How does a binder grip a surface crowded with arginines? Their long, flexible, positively charged side chains are well solvated, so burying them usually calls for polar partners. The site on this target, a Helicase associated domain-containing protein from unclassified Streptomyces, mixes them with nonpolar helical residues, which prefer to be shielded from water.

Target sequence: MKASITRALADARLDDARQYRAAHGHLDPPAPTVVNGRRLDAWIRVQRARRHLGRLTPQQITALDELAIRW

Starting nanobody (VHH): QVQLVESGGGLVQAGASLRLSCAASGSISTSGFVVMGWYRQAPGKQRELVAAIDVDDGVTNYADSVKGRFTISRDRAKNMVYLQMNSLKPEDTAVYYCNFLSYDGGIYQDSWGQGTQVTVSS

A model of the two together, with the target as the first chain:
């Protein structure tokens, strides 16, 4: 198994987003929303801001697009 | 906690200029990812990003609808962020909100001002 796939599977923040999306059918958690002890709503807000300023890699954008994030 | 106070809104004619100011105070973090921005919300519409600035390196982004007309800037020494709005159109009518966002992996701050009304008459 590639190190990038293993690291992606260990990425707890993205895993939290996947769990929420699977349970709710969208990725718009209201504040506050805690998944696995972490503020998912806060992390999503930060990803949007990072995208707007060109701080996300194409891989990060693709992963969040697949979860139907609204930018 | 960061407190934000907007000012500079008002009623103007189409084609006029306004300058919005946002004063930040309180426990201001400059570590990690720190962004300030202006959002606006017109009646019956969702709040939308107008302009954002990375506080550390000054990189900016603008909504397509305001590019070339609006300029965001900051004064780090005074903890101020400004929005210079030129060539105002009736479509720019909205409540404008200042936002402060910081995140260093553990500490998260997402603060909003009370908003300032901008009304552009034809």

All structures and outcomes here are computed predictions, and none comes from an experiment. Numbering is sequential along each chain and follows no antibody scheme. Every mutation is in the binder, and each round is compared with the running best, initially the starting design.

## Round 1

Q: What happens when CDR3 takes G105V and Y108R?

A: The variant is predicted to bind much more weakly. Binder Y108 originally rests against target A42 and V46, while G105 grazes target R13. The variant has no reliable pose. A positive charge may be unwelcome among the target's arginines, but the two mutations cannot be separated.

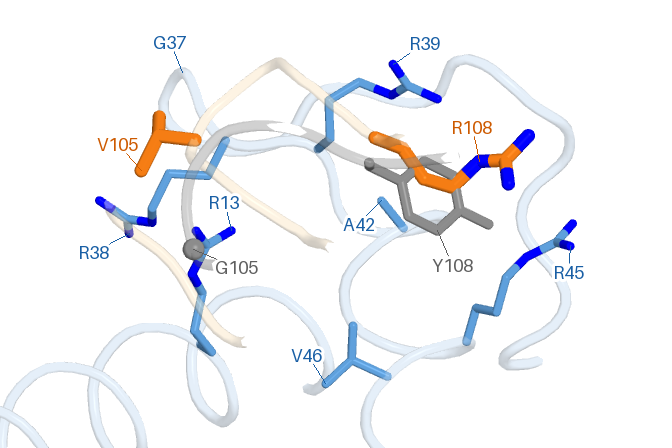
Y108R and G105V near target R13, A42 and V46, with old side chains gray, new ones orange and target residues blue. Each close-up shows one of several predicted models, with close polar atoms joined by dashes; only those that persist from model to model count as bonds in the text.

## Round 2

Q: How does D54F, in CDR2, affect binding?

A: It is expected to reduce affinity. Binder D54 forms a salt bridge with R55 in a target loop. The variant cannot be placed with confidence, but phenylalanine has no charge to offer, so the missing bridge is a likely cause.

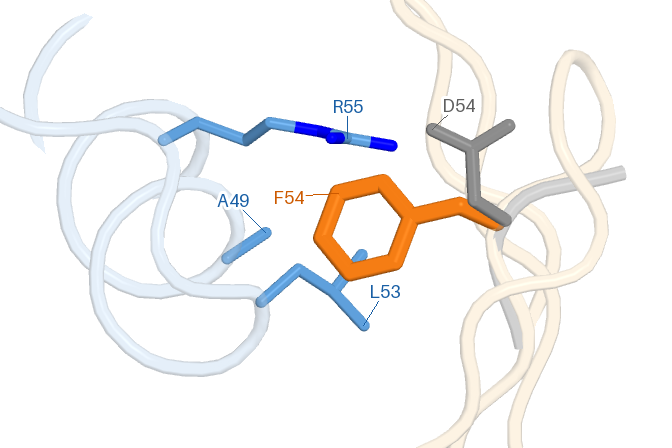
D54F, overlaid on the earlier pose, near target A49, L53 and R55.

## Round 3

Q: What follows from Y103M and Y108W in CDR3?

A: Much weaker binding is predicted. Both binder tyrosines lie against target V46, and the contacts of their replacements are uncertain. Methionine and tryptophan are both hydrophobic, which suggests that greasiness alone does not satisfy this patch.

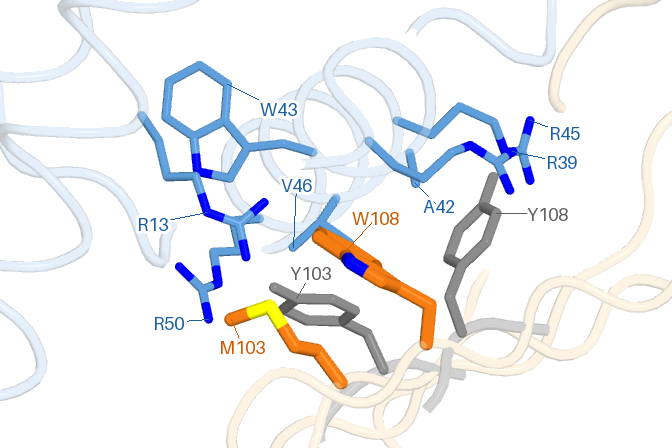
Y108W and Y103M beside target A42, W43, V46 and R50.

## Round 4

Q: How does the design fare with L101E and Y108T?

A: It is predicted to bind far more weakly. In CDR3, L101 covers target R45 and V46, and Y108 covers target A42 and V46. No dependable pose emerges afterward. Glutamate might seem a match for arginine, but burying a charge beside valine is costly, and threonine lacks tyrosine's reach. Either could contribute.

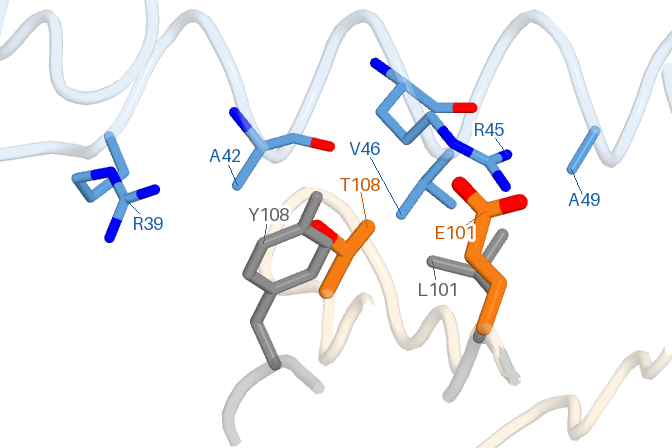
L101E and Y108T, overlaid on the earlier pose, near target A42, R45 and V46.

## Round 5

Q: What does L101R do alone?

A: It is expected to reduce affinity sharply. Leucine's packing against target R45 and V46 gives way to an uncertain arrangement. Arginine probably fits that space poorly, and it may also repel target R45.

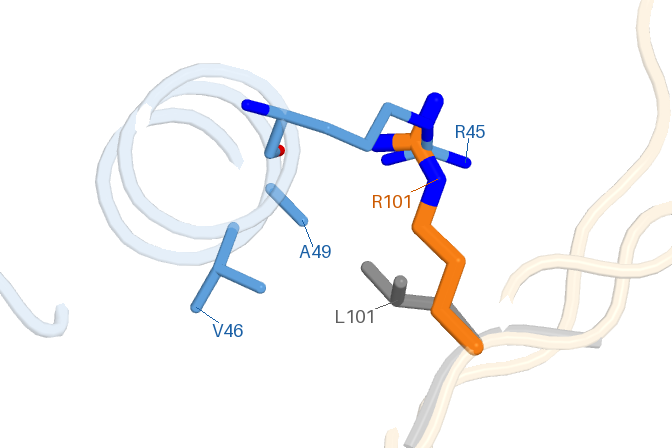
L101R, overlaid on the earlier pose, near target R45, V46 and A49.

## Round 6

Q: What is the effect of L101V with Y108D?

A: The pair is predicted to weaken binding greatly, so the starting design remains the running best. Both mutations shorten side chains that meet target V46. Lost nonpolar coverage is a plausible reason, though there is no trustworthy pose to confirm it.

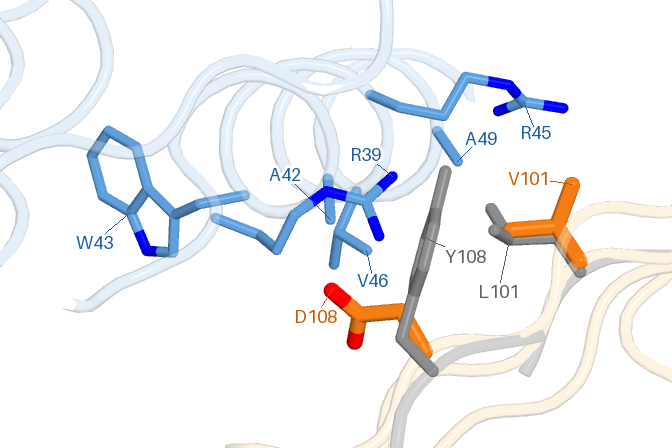
Y108D and L101V, overlaid on the earlier pose, near target A42, R45 and V46.

## Round 7

Q: What comes of N61T in CDR2 with Y103E in CDR3?

A: The variant is predicted to bind much more tightly and becomes the running best. Binder T61 keeps asparagine's packing on target H52 and the hydrogen bond to its backbone, and adds contact with target L53. Binder E103 still touches target V46 and gains a salt bridge with target R50.

Elsewhere, binder Y108 now meets target W43, and binder W112 meets target R45. Both mutations add an interaction while preserving the old ones, which may explain the gain, but neither can be credited alone.

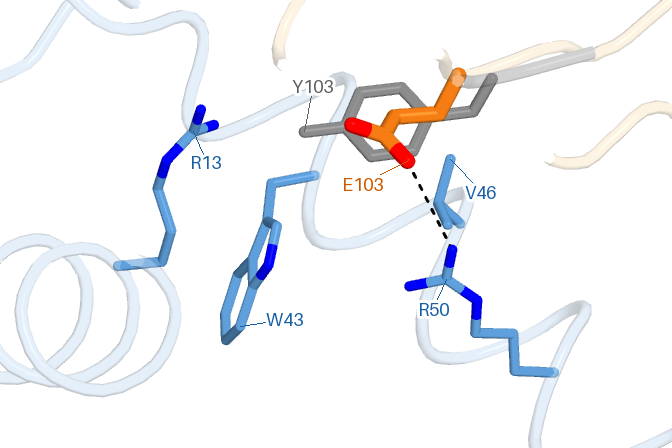
Y103E among target R13, W43, V46 and R50.

## Round 8

Q: How does binding respond to D54S in CDR2 and D110N in CDR3?

A: A large drop in affinity is expected. Binder S54 trades the salt bridge with target R55 for a hydrogen bond and touches target L53. Binder N110 lies against target R45 without the former salt bridge. Although binder D56 now pairs with target R55, neutral groups seem a poor substitute at one or both positions.

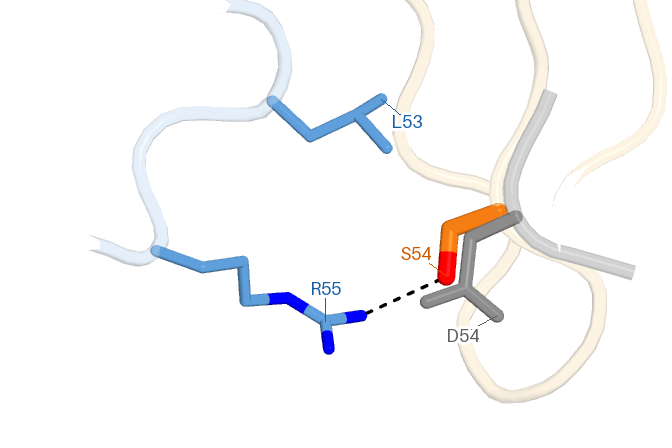
D54S beside target L53 and R55.

## Round 9

Q: What happens with L101F?

A: The design is predicted to bind far more weakly. Leucine sits against target R45 and V46, whereas the phenylalanine variant has no well-defined placement. The side chain is still nonpolar, so its larger, flatter shape is the likely difficulty.

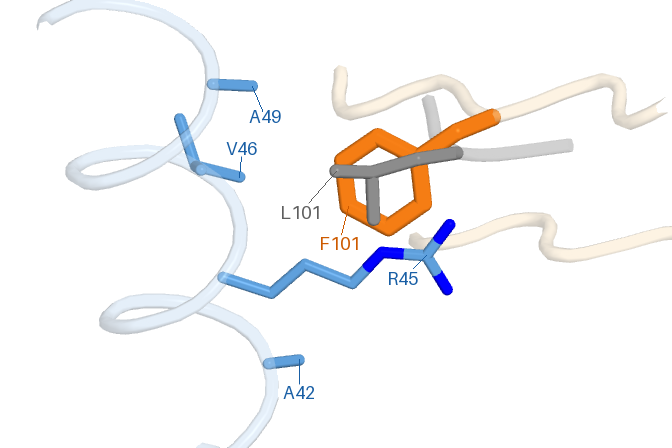
L101F near target A42, R45, V46 and A49.

## Round 10

Q: How does G106D, in CDR3, affect binding?

A: It is expected to enhance affinity and joins N61T and Y103E in the running best. Glycine only brushes target R13, while aspartate forms a salt bridge with it and leans on target R38. Target R13 also gains a salt bridge from binder E103 and a hydrogen bond from the backbone of binder G105. The added acid appears to help gather the loop around this arginine.

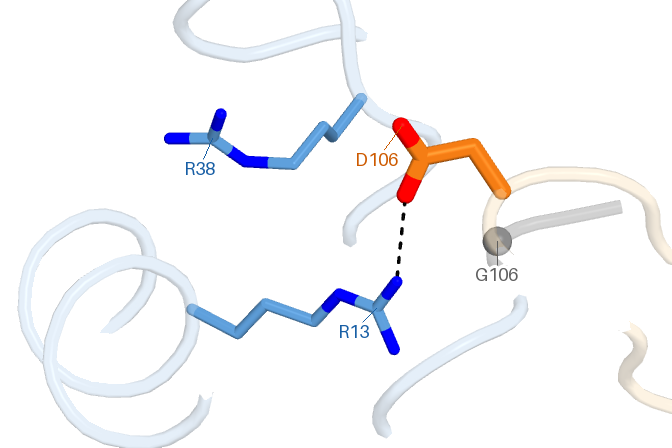
G106D beside target R13 and R38.

## Round 11

Q: What does L101V do alone?

A: Binding is predicted to be much weaker. Valine, one carbon shorter, still reaches target V46 but no longer target R45. That arginine also loses hydrogen bonds from binder Y39 and N99, and binder E103 loses its bridge to target R13. New packing elsewhere, including binder V35 on target A49, does not compensate. Leucine may help hold target R45 where its polar partners can reach it.

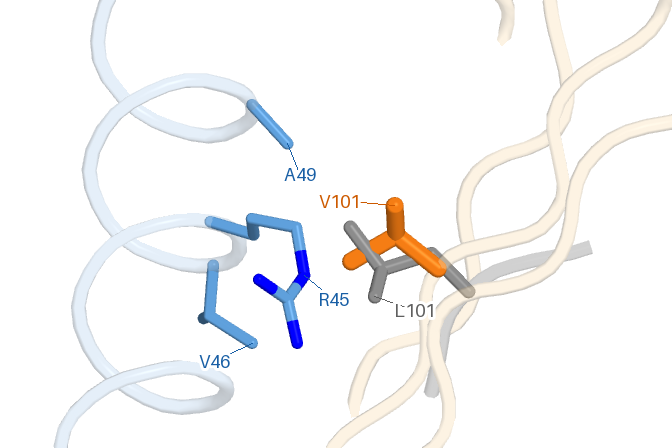
L101V near target R45, V46 and A49.

## Round 12

Q: What follows from T60P in CDR2 with L101Y?

A: Together they are expected to reduce affinity greatly. Binder T60 only skims target L53, while L101 presses against target R45 and V46. The new contacts are unresolved. Tyrosine may fit as poorly as phenylalanine seems to, and proline could also distort the backbone.

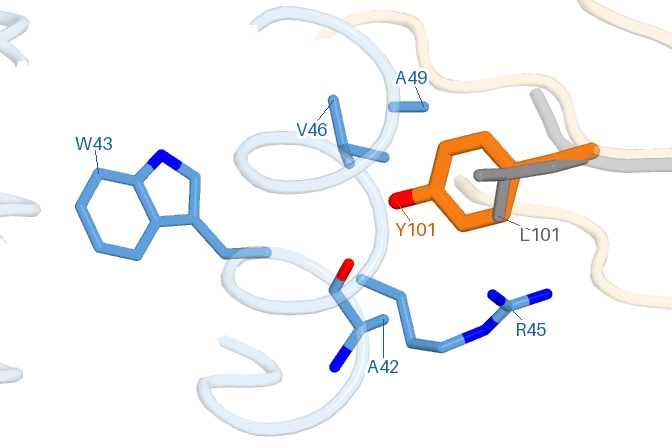
L101Y, overlaid on the earlier pose, near target R45, V46 and A49.

## Round 13

Q: How does the design fare with A52F in CDR2 and D110T?

A: It is predicted to bind much more weakly. Binder A52 hardly reaches target L53, and F52 settles on target A49. Binder T110 touches target A42 but gives up the salt bridge to target R45, which also loses its hydrogen bonds from binder Y39 and N99. The added packing apparently cannot repay the loss of that polar network.

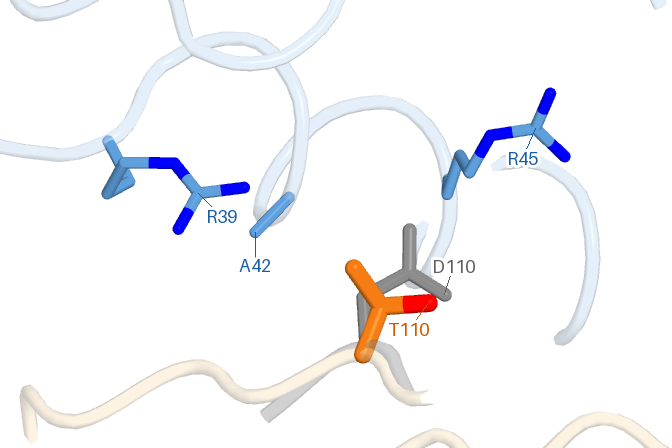
D110T near target R39, A42 and R45, with the old binder overlaid on the new pose.

## Round 14

Q: What is the effect of D56N in CDR2 with D104Y in CDR3?

A: The variant is predicted to bind more tightly, and both mutations enter the running best. Neither position makes steady contact with the target before or after, so the contacts do not explain the gain.

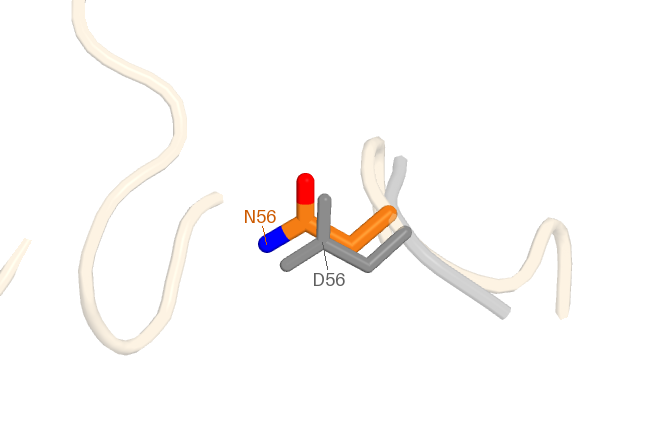
D56N, with no target residue close enough to be drawn.

## Round 15

Q: What comes of F33L in CDR1 with L101W?

A: Affinity is expected to fall steeply. Binder F33 spans target V46, A49, R50 and L53, and L101 meets target R45 and V46. With no reliable pose for the variant, the cause is tentative: leucine may cover less of the helix than phenylalanine, and tryptophan may crowd position 101.

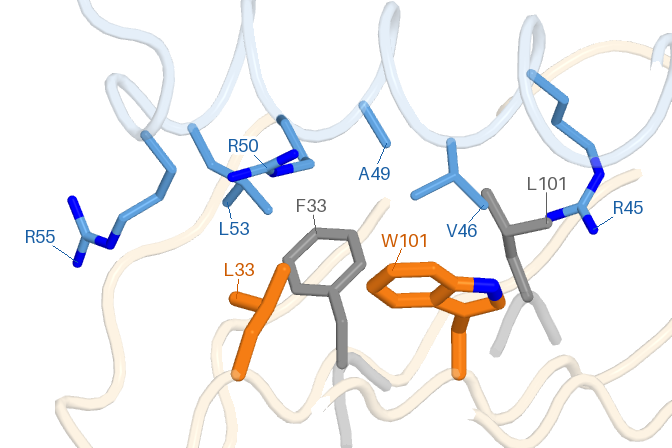
F33L and L101W near target R45, V46, A49, R50 and L53.

## Round 16

Q: How does binding respond to L101H?

A: The variant is predicted to bind far more weakly. Like valine, histidine retains target V46 but loses target R45. Contacts shift elsewhere too: despite some new packing, binder F33 leaves target A49, binder L49 leaves target H52, and binder E103 stops pairing with target R13. A polar ring seems unable to reproduce leucine's fit.

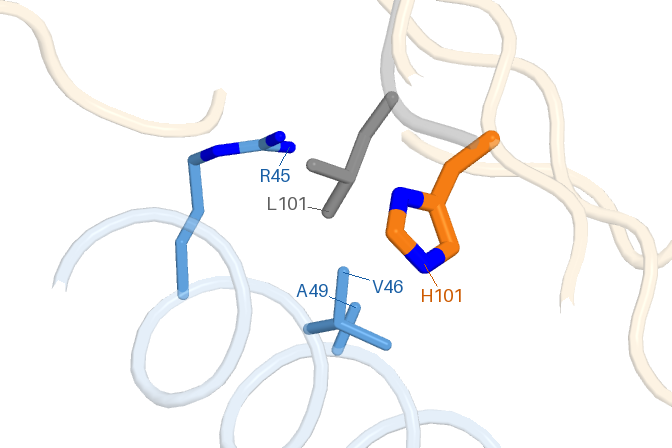
L101H near target R45, V46 and A49.

## Round 17

Q: What does Y108W do alone?

A: It is expected to reduce affinity greatly. In the running best, Y108 hydrogen-bonds to target R13 and nestles among target R39, A42, W43 and V46. Tryptophan retains only R39 and A42. Binder E103 and G105 also lose their bonds to target R13, and binder D106 leaves target R38, suggesting that the larger ring unsettles the loop.

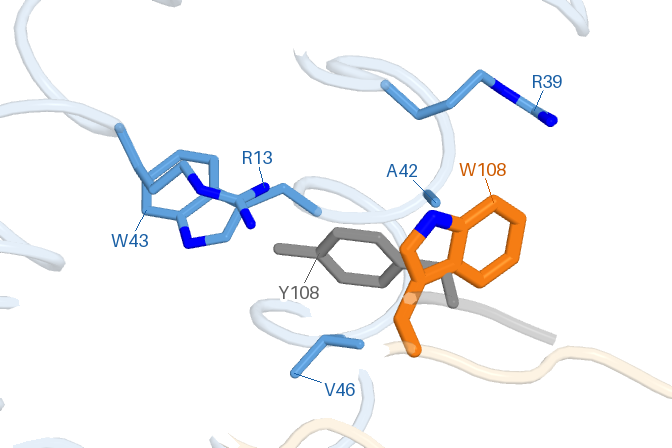
Y108W among target R13, R39, A42, W43 and V46.

## Round 18

Q: What happens with D54Y in CDR2 and N99L in CDR3?

A: Far weaker binding is predicted. Binder D54 pairs with target R55, and binder N99 hydrogen-bonds to target R45. The new arrangement is uncertain, but tyrosine lacks the charge and leucine's side chain cannot hydrogen-bond, so both arginines probably lose a partner.

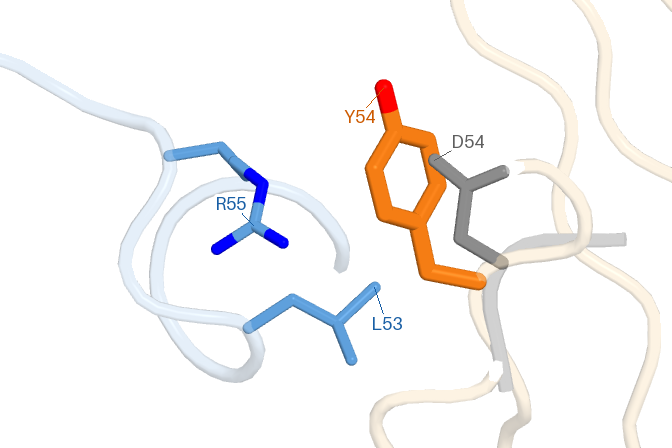
D54Y beside target L53 and R55.

## Round 19

Q: How does the design fare with Y108K?

A: It is predicted to bind much more weakly. Lysine makes no lasting target contact, forfeiting tyrosine's broad packing and its hydrogen bond to target R13. Binder E103 also loses its bridge to that arginine, and binder D106 parts from target R38. A flexible, positive side chain is probably ill suited to this cationic neighborhood.

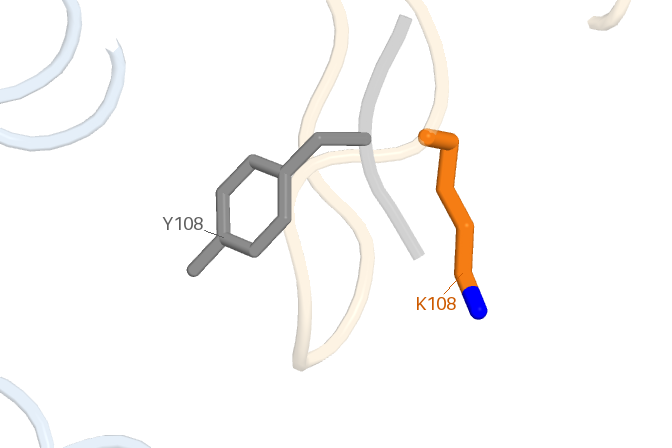
Y108K, with the old binder overlaid on the new pose and no target residue close enough to be drawn.

## The design and its target

The overall best is the round 14 design, carrying D56N, N61T, Y103E, D104Y and G106D. It is predicted to bind much more tightly than the starting nanobody.

Final sequence: QVQLVESGGGLVQAGASLRLSCAASGSISTSGFVVMGWYRQAPGKQRELVAAIDVNDGVTTYADSVKGRFTISRDRAKNMVYLQMNSLKPEDTAVYYCNFLSEYGDIYQDSWGQGTQVTVSS

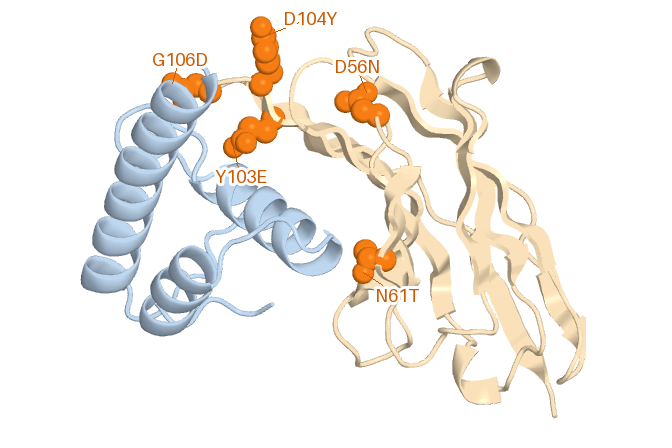
The whole final complex, with the target pale blue, the binder pale orange and side chains that differ from the start as orange spheres.

The predictions favor a closely fitted nonpolar center, with binder F33, L101 and Y108 around target V46. Leucine is preferred at 101, where valine, phenylalanine, histidine and arginine each lower predicted affinity sharply. Tyrosine is preferred at 108, where it supplies both a ring and a hydrogen bond. The case for phenylalanine at 33 rests mainly on its contacts, since it is never mutated alone.

Around that center, the predictions favor acidic and polar partners for the arginines. Binder D54 and D57 pair with target R55, binder E103 with target R13 and R50, and binder D106 with target R13. Binder D110, N99 and Y39 together hold target R45, while the small, polar binder T61 meets target H52 and L53.

Placement seems to matter more than net charge, because removing the acids at binder 56 and 104, which lack steady contacts, is expected to enhance affinity when done together. The changes the predictions disfavor are reshaping or adding positive charge at 101 and 108, and stripping the target's arginines of their partners.